Side-chain swaps in an antibody Fv against a phosphatidylinositol kinase

The target is a phosphatidylinositol kinase from a Verrucomicrobiales bacterium.

Target sequence: MRSGIVRVRGIRAGRIEETPEGFRFRYDADYLARERAVAVSLTLPLRSEPFESPHLFAFFEGLLSEGSLRSMQSRQYKIDEDDSFGFLIRTTSADVIGNVTVEPEEEGA

Starting Fv: VH: QVQLQQPGAELVKPGASVKLSCKASGYTFTDTNIHWVKQRPGHGLEWIGEINPEDGSTNYNEKIQKKATLTADKSSSTAFMQLSSLTSEDSAVYYCARSYRVGGMDVWGAGTTVTVSS VL: DILLTQSPAILSVSPGERVSFSCRASQSIEAYLHWYQQRTNGSPRLLIKYVKHSMSGIPSRFSGSGSGTDFTLSINSVESEDIANYYCQQVDRTPQTFGSGTKLEIK

Predicted complex (target, then binder):
């Protein structure tokens, strides 16, 4: 199962992963312990329990390219156009707008 | 200063209901969840559930039967727990506690001692 | 449900001694665990969140460690004010659960 490291302003905030039932996002305990931790999104507020969804969370889906840019990235990175999680971990580690990045987890890349 | 105020004691009869209050002060009530915890001698601390006062959403410990109903009133900054169909097993101290930014239950009320006496 | 087993049930030590409280989870809870102190007739007090992060105002003699299923709260030099029950709590999954508790006594 693939997984990605989610960073907020360069600080590791948590993990996003594929599951048999869909997708799971969870804030790291060390991130939650920080005095001034910032939530990834209003729809993903700080909490200790994981978030689970049959579909990629809307915030993360909103980071992805659409249209012809998505088609170009599909060919460039060899990612099926309907593989949103593949795009998330391969195309949002750099050059994203905002404070949140996602990169492949080393052993799950 | 942050406080959660609870009445000290409630004496109730078996089969009745009781509604316990937890009045928050000194912080923005809707910024934290309110948890309820039962303590009996020999049973330790038992988590009953939590409520998010912002939207009223709840999360219950299903193991402790559906005896409790959690509500919150934003206008009075007060959380409530109603316990129904009381039995002697419901005699306990009931705490409310807030969880600030998911950092654990950092402020607790003094607890309400519920005595169910036949 | 996650069972948290604390051992021993009672710790009796002399002032100034180092003491360790054990909390064992029935399955991995990673680092999603908190420690509480409860003095006689008092409410629980949060000491340490997420295994090792001390709350503001907690004496430096308190520390926590562990991960996965085995967790430890330590007091490196026990003082008389530390007489209390100590509970661990997991927040990995619902329902949240507390450990069975360890009572600290001073000889």

All structures here are computed models, and the binding outcomes drawn from them are predictions rather than measurements.

Variant 1. The first swap is H:Val102→Arg (H: and L: mark the binder's heavy and light chains, each numbered sequentially; target residues have no prefix). In the starting design, which is the reference until a variant betters it, this CDR-H3 valine packs against Leu32, Leu46 and Arg47. Predicted affinity shows a steep decline from the reference. The variant has no reliably modelled position on the target, but a long, charged side chain is probably ill suited to a patch of two leucines and an arginine.

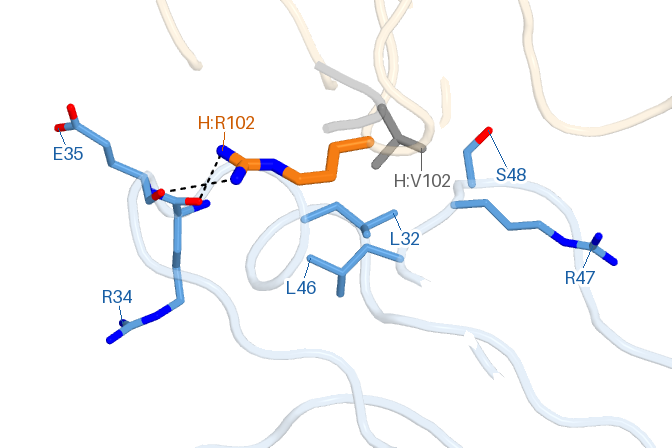
H:Val102→Arg near Leu32, Leu46 and Arg47, with the old side chain gray, the new one orange and the target's residues blue. Only one of the repeated predictions is pictured each time, with dashes for its possible hydrogen bonds; the text follows the consensus of the predictions, so the two can differ.

Variant 2. L:Lys52→Leu replaces a CDR-L2 lysine that forms a salt bridge with Asp30. Grafting this swap onto the reference greatly loosens its predicted grip on the target. The modelled complex is too uncertain to yield contacts. Leucine can offer a carboxylate neither charge nor a hydrogen bond, which may account for the loss.

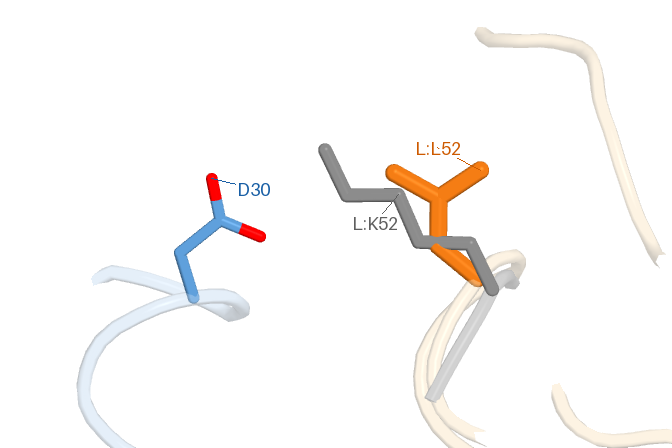
L:Lys52→Leu beside the target's Asp30.

Variant 3. H:Gly103→Ile adds a side chain at a CDR-H3 position that has no persistent contact with the target. Against the reference, the advantage in predicted binding goes to the variant, which becomes the new reference. The isoleucine only grazes Leu32, while L:Lys49 gains a hydrogen bond to the backbone of Ala33. With so little direct contact, the benefit may be indirect: a branched residue in place of flexible glycine could steady the loop and adjust how the Fv sits.

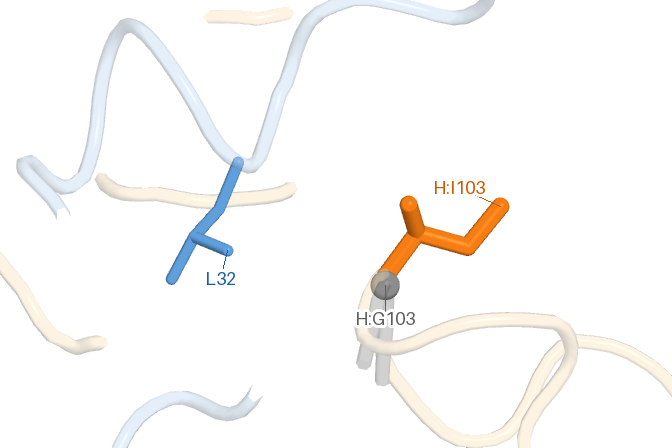
H:Gly103→Ile beside the target's Leu32.

Variant 4. H:Val102→Arg is made again, now next to H:Ile103, where the valine still rests on Leu32, Leu46 and Arg47. In this variant, the binder's computed hold on the target is much weaker. The arginine keeps only the Leu46 contact, and H:Glu50 comes close to the like-charged Glu49. The same result in two backgrounds suggests that this patch prefers a compact, nonpolar partner.

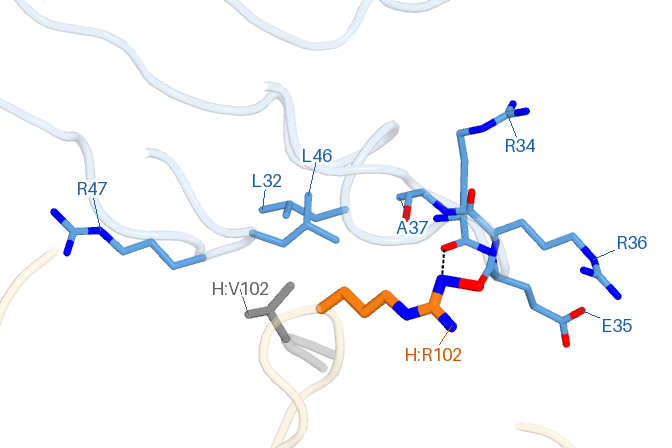
H:Val102→Arg among target residues that include Leu32, Ala37, Leu46 and Arg47.

Variant 5. L:Val91→Thr alters a CDR-L3 residue that packs against Ser48 and also makes a backbone hydrogen bond to it. The affinity prediction is a sharp decline from the reference. Threonine keeps the backbone bond and adds another hydrogen bond to Ser48, but the packing is lost. Because the two side chains are nearly the same shape, polarity is the likely cause: the new bond may not repay the cost of drawing a hydroxyl out of water.

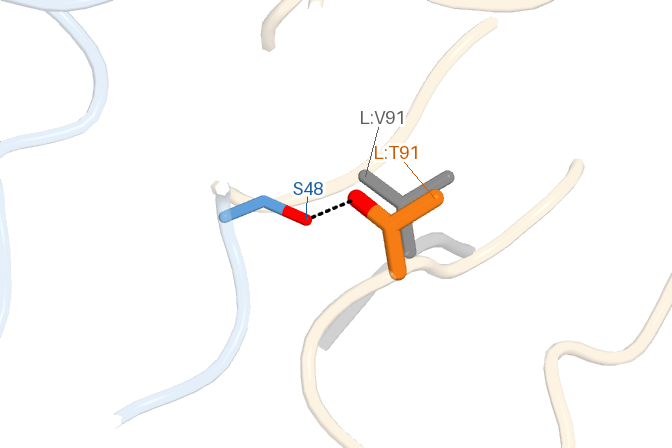
L:Val91→Thr beside the target's Ser48.

Variant 6. L:Tyr50→Arg replaces a CDR-L2 ring that lies across Ala29, Leu32 and Ala33 on a target helix. Introducing it into the reference severely loosens the predicted grip. No dependable binding geometry emerges. These three nonpolar side chains plausibly suit a broad aromatic face and give a charged group nothing to pair with.

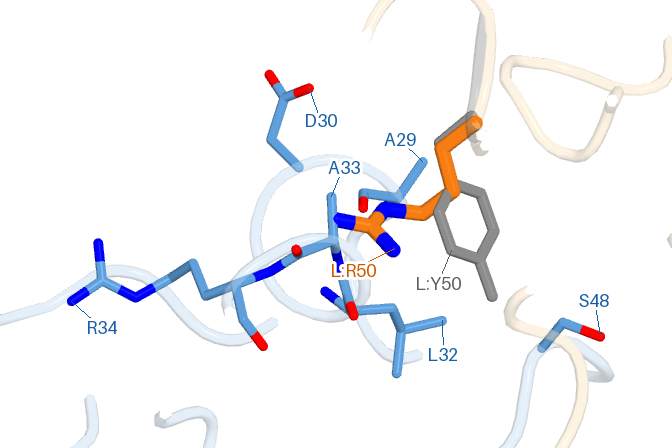
L:Tyr50→Arg near the target's Ala29, Asp30, Leu32 and Ala33, with the variant laid onto the earlier design's pose.

Variant 7. L:Lys52→His returns to the lysine that pairs with Asp30. In predicted binding, variant and reference roughly tie, and the lysine stays. Histidine makes only glancing contact with Asp30, so the salt bridge itself appears dispensable. Set beside variant 2, this suggests that the position needs a polar side chain more than a charged one.

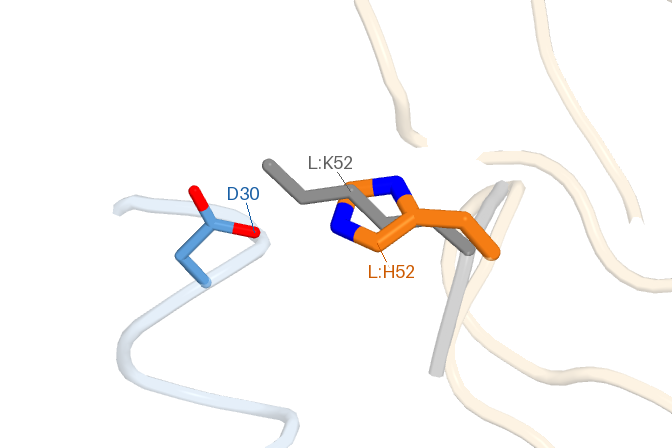
L:Lys52→His beside the target's Asp30.

Variant 8. L:Thr94→Val exchanges a hydroxyl for a methyl at a CDR-L3 position that just brushes Glu49. The binder's modelled hold is essentially unchanged, and the swap is not kept. Valine touches Glu49 just as lightly. The position seems too peripheral for this change in polarity to matter.

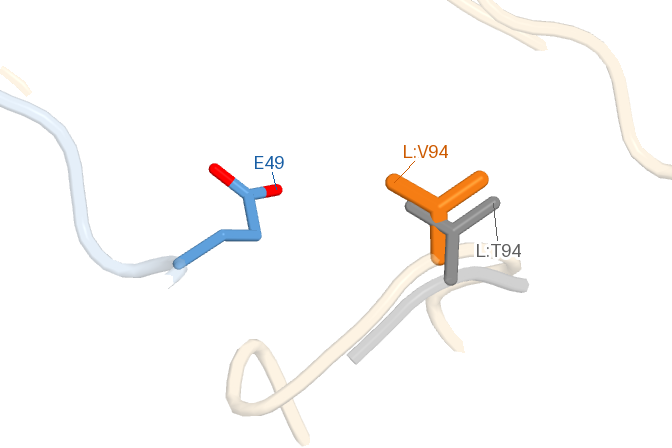
L:Thr94→Val beside the target's Glu49.

Variant 9. L:Lys49→Phe changes a framework residue that packs against Ala33 and hydrogen-bonds to its backbone. Predicted affinity shows no real departure from the reference, which keeps its lysine. Phenylalanine preserves the packing without the hydrogen bond. Either that bond contributes little or the ring makes up for it, so it is an uncertain explanation for the gain in variant 3.

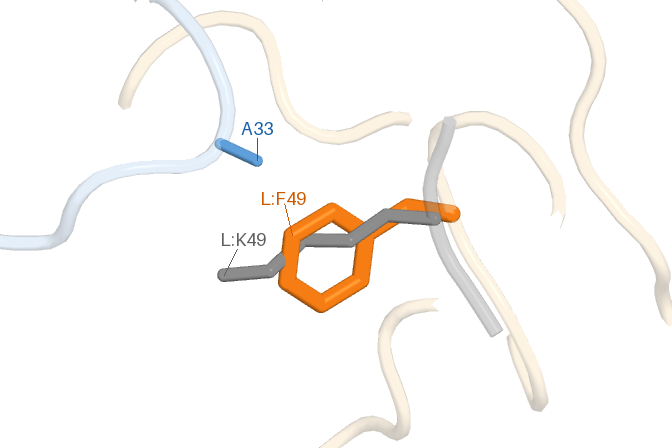
L:Lys49→Phe beside the target's Ala33.

Variant 10. L:Tyr50→Leu puts an aliphatic side chain in place of the ring covering Ala29, Leu32 and Ala33. Grafted onto the reference, it is predicted to loosen the grip drastically. As with arginine, the binder cannot be placed with confidence. Nonpolar character alone appears insufficient, and tyrosine's size and flat shape are probably what suit the helix.

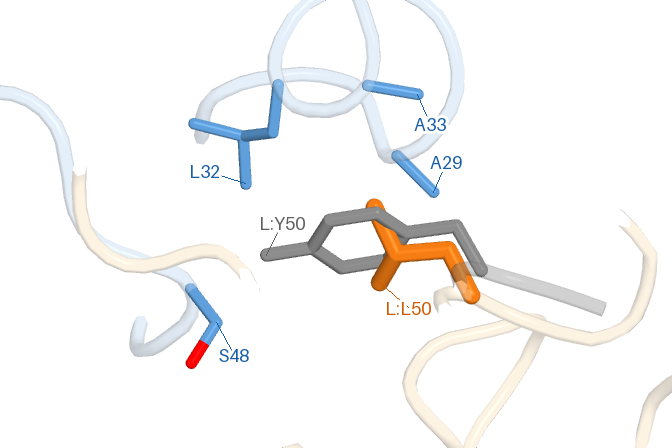
L:Tyr50→Leu with the target's Ala29, Leu32, Ala33 and Ser48.

Variant 11. L:Tyr32→His alters a CDR-L1 tyrosine that packs against Arg26 and Ala29 and hydrogen-bonds to both Arg26 and the backbone of Tyr27. In computed binding, the advantage lies with the reference. Histidine retains the Arg26 and Ala29 contacts and adds packing against Ser48, but loses the bond to Tyr27. The shorter side chain probably cannot span the distance to that backbone.

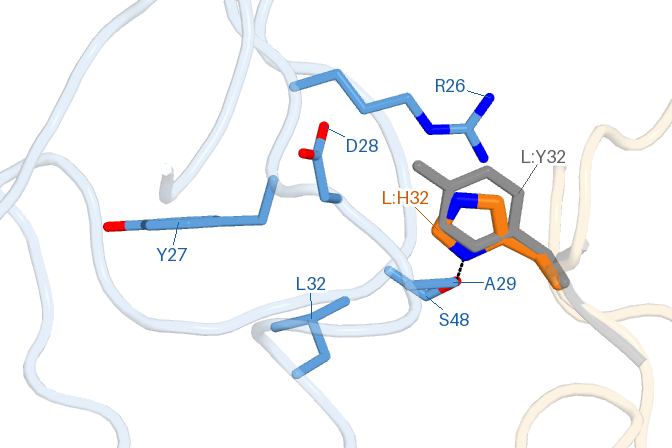
L:Tyr32→His among target residues that include Arg26, Tyr27, Ala29 and Ser48.

Variant 12. L:Gln96→His replaces a CDR-L3 glutamine in marginal contact with Glu49. The binder's predicted hold is stronger, and this variant, which also carries H:Ile103, becomes the reference. Histidine forms a hydrogen bond to Glu49. Its rigid ring likely presents a donor to the carboxylate more steadily than the flexible glutamine does.

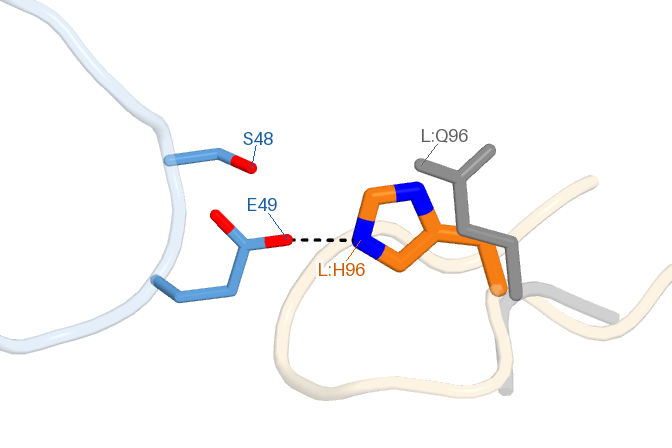
L:Gln96→His with the target's Ser48 and Glu49.

Variant 13. L:His53→Ile changes a CDR-L2 residue that hydrogen-bonds to Asp30 and rests against Ala33. Expected affinity declines from the reference. Isoleucine cannot make the hydrogen bond and scarcely reaches Ala33, and the neighbouring salt bridge from L:Lys52 to Asp30 also disappears. Since variant 7 tolerates the loss of that bridge, the histidine's own contacts are the likelier source of the difference.

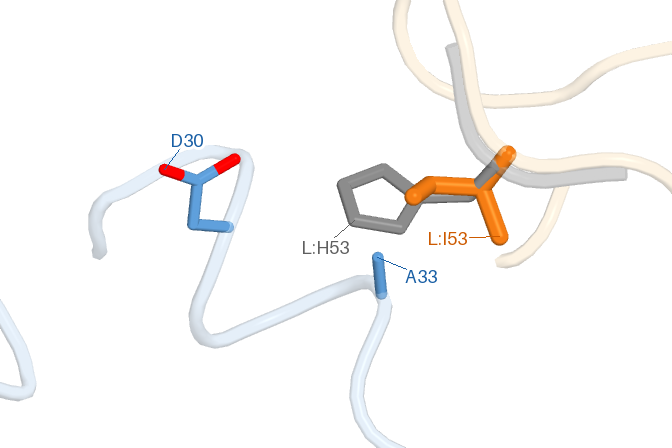
L:His53→Ile with the target's Asp30 and Ala33.

Variant 14. L:Lys52→Arg substitutes another basic residue for the lysine bridging to Asp30. The predicted comparison with the reference is close to a tie, so lysine is retained. Arginine forms the same salt bridge. This fits a position that accepts polar side chains of varied shape.

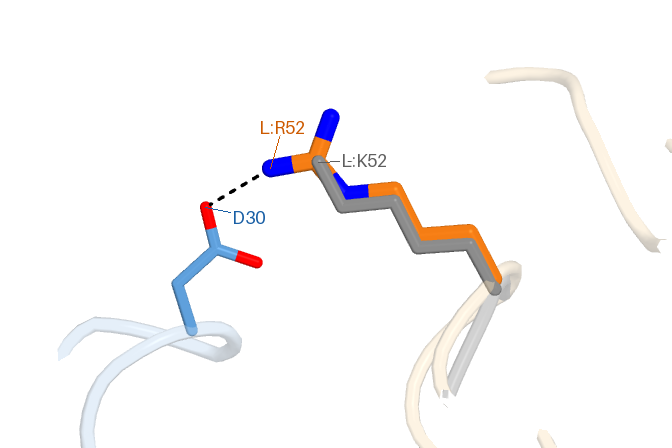
L:Lys52→Arg beside the target's Asp30.

Variant 15. H:Arg101→Val shortens a CDR-H3 residue that hydrogen-bonds to the backbone of Ala37. In this variant, the modelled hold on the target is weaker. Valine gives up that bond and packs against Leu46 and Arg47, while H:Val102 loses its own contact with Arg47. The new packing seems to come partly at a neighbour's expense, leaving the lost hydrogen bond uncompensated.

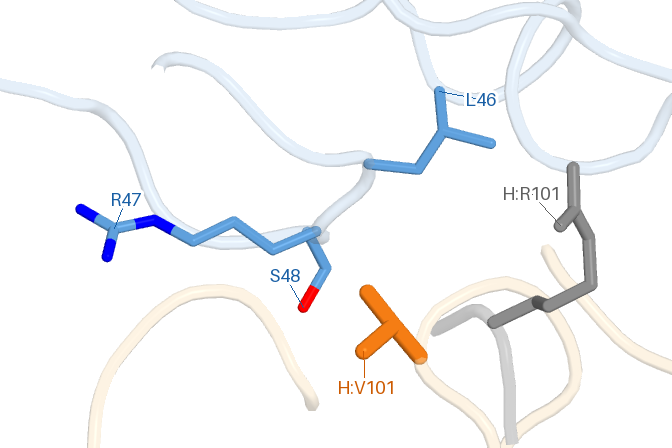
H:Arg101→Val with the target's Leu46, Arg47 and Ser48, the old binder laid onto the new pose.

The best design overall is variant 12, which carries H:Gly103→Ile and L:Gln96→His. It is predicted to bind far better than the starting Fv, although confidence in its modelled interface is only moderate.

Final Fv: VH: QVQLQQPGAELVKPGASVKLSCKASGYTFTDTNIHWVKQRPGHGLEWIGEINPEDGSTNYNEKIQKKATLTADKSSSTAFMQLSSLTSEDSAVYYCARSYRVIGMDVWGAGTTVTVSS VL: DILLTQSPAILSVSPGERVSFSCRASQSIEAYLHWYQQRTNGSPRLLIKYVKHSMSGIPSRFSGSGSGTDFTLSINSVESEDIANYYCQQVDRTPHTFGSGTKLEIK

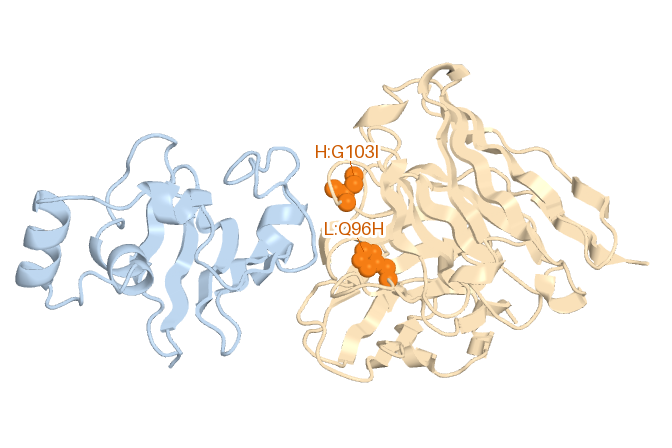
The whole final complex, with the target pale blue, the binder pale orange and the side chains that differ from the start as orange spheres.

The predictions favor a binder that covers two largely nonpolar patches with side chains of the right shape. The helix face of Ala29, Leu32 and Ala33 takes the aromatic ring of L:Tyr50, and the patch of Leu32, Leu46 and Arg47 takes the compact H:Val102. Next to that valine, isoleucine is preferred to glycine at H:103, and against Ser48 the nonpolar L:Val91 is preferred to its polar counterpart.

Around this packing, the models favor hydrogen-bonding side chains with suitable reach: L:Tyr32 to the Tyr27 backbone, H:Arg101 to the Ala37 backbone, L:His53 to Asp30 and L:His96 to Glu49. L:Asp92 also forms a salt bridge with Arg26, though no swap tests its worth. There is latitude at L:52 for lysine, arginine or histidine, at L:49 for lysine or phenylalanine, and at L:94 for threonine or valine.

The predictions weigh against arginine on either nonpolar patch, smaller replacements for L:Tyr32 and L:Tyr50, and aliphatic residues facing Asp30 or replacing H:Arg101. An added hydrogen bond is favored where it upgrades a marginal contact, as at L:96, and disfavored where it displaces packing, as at L:91.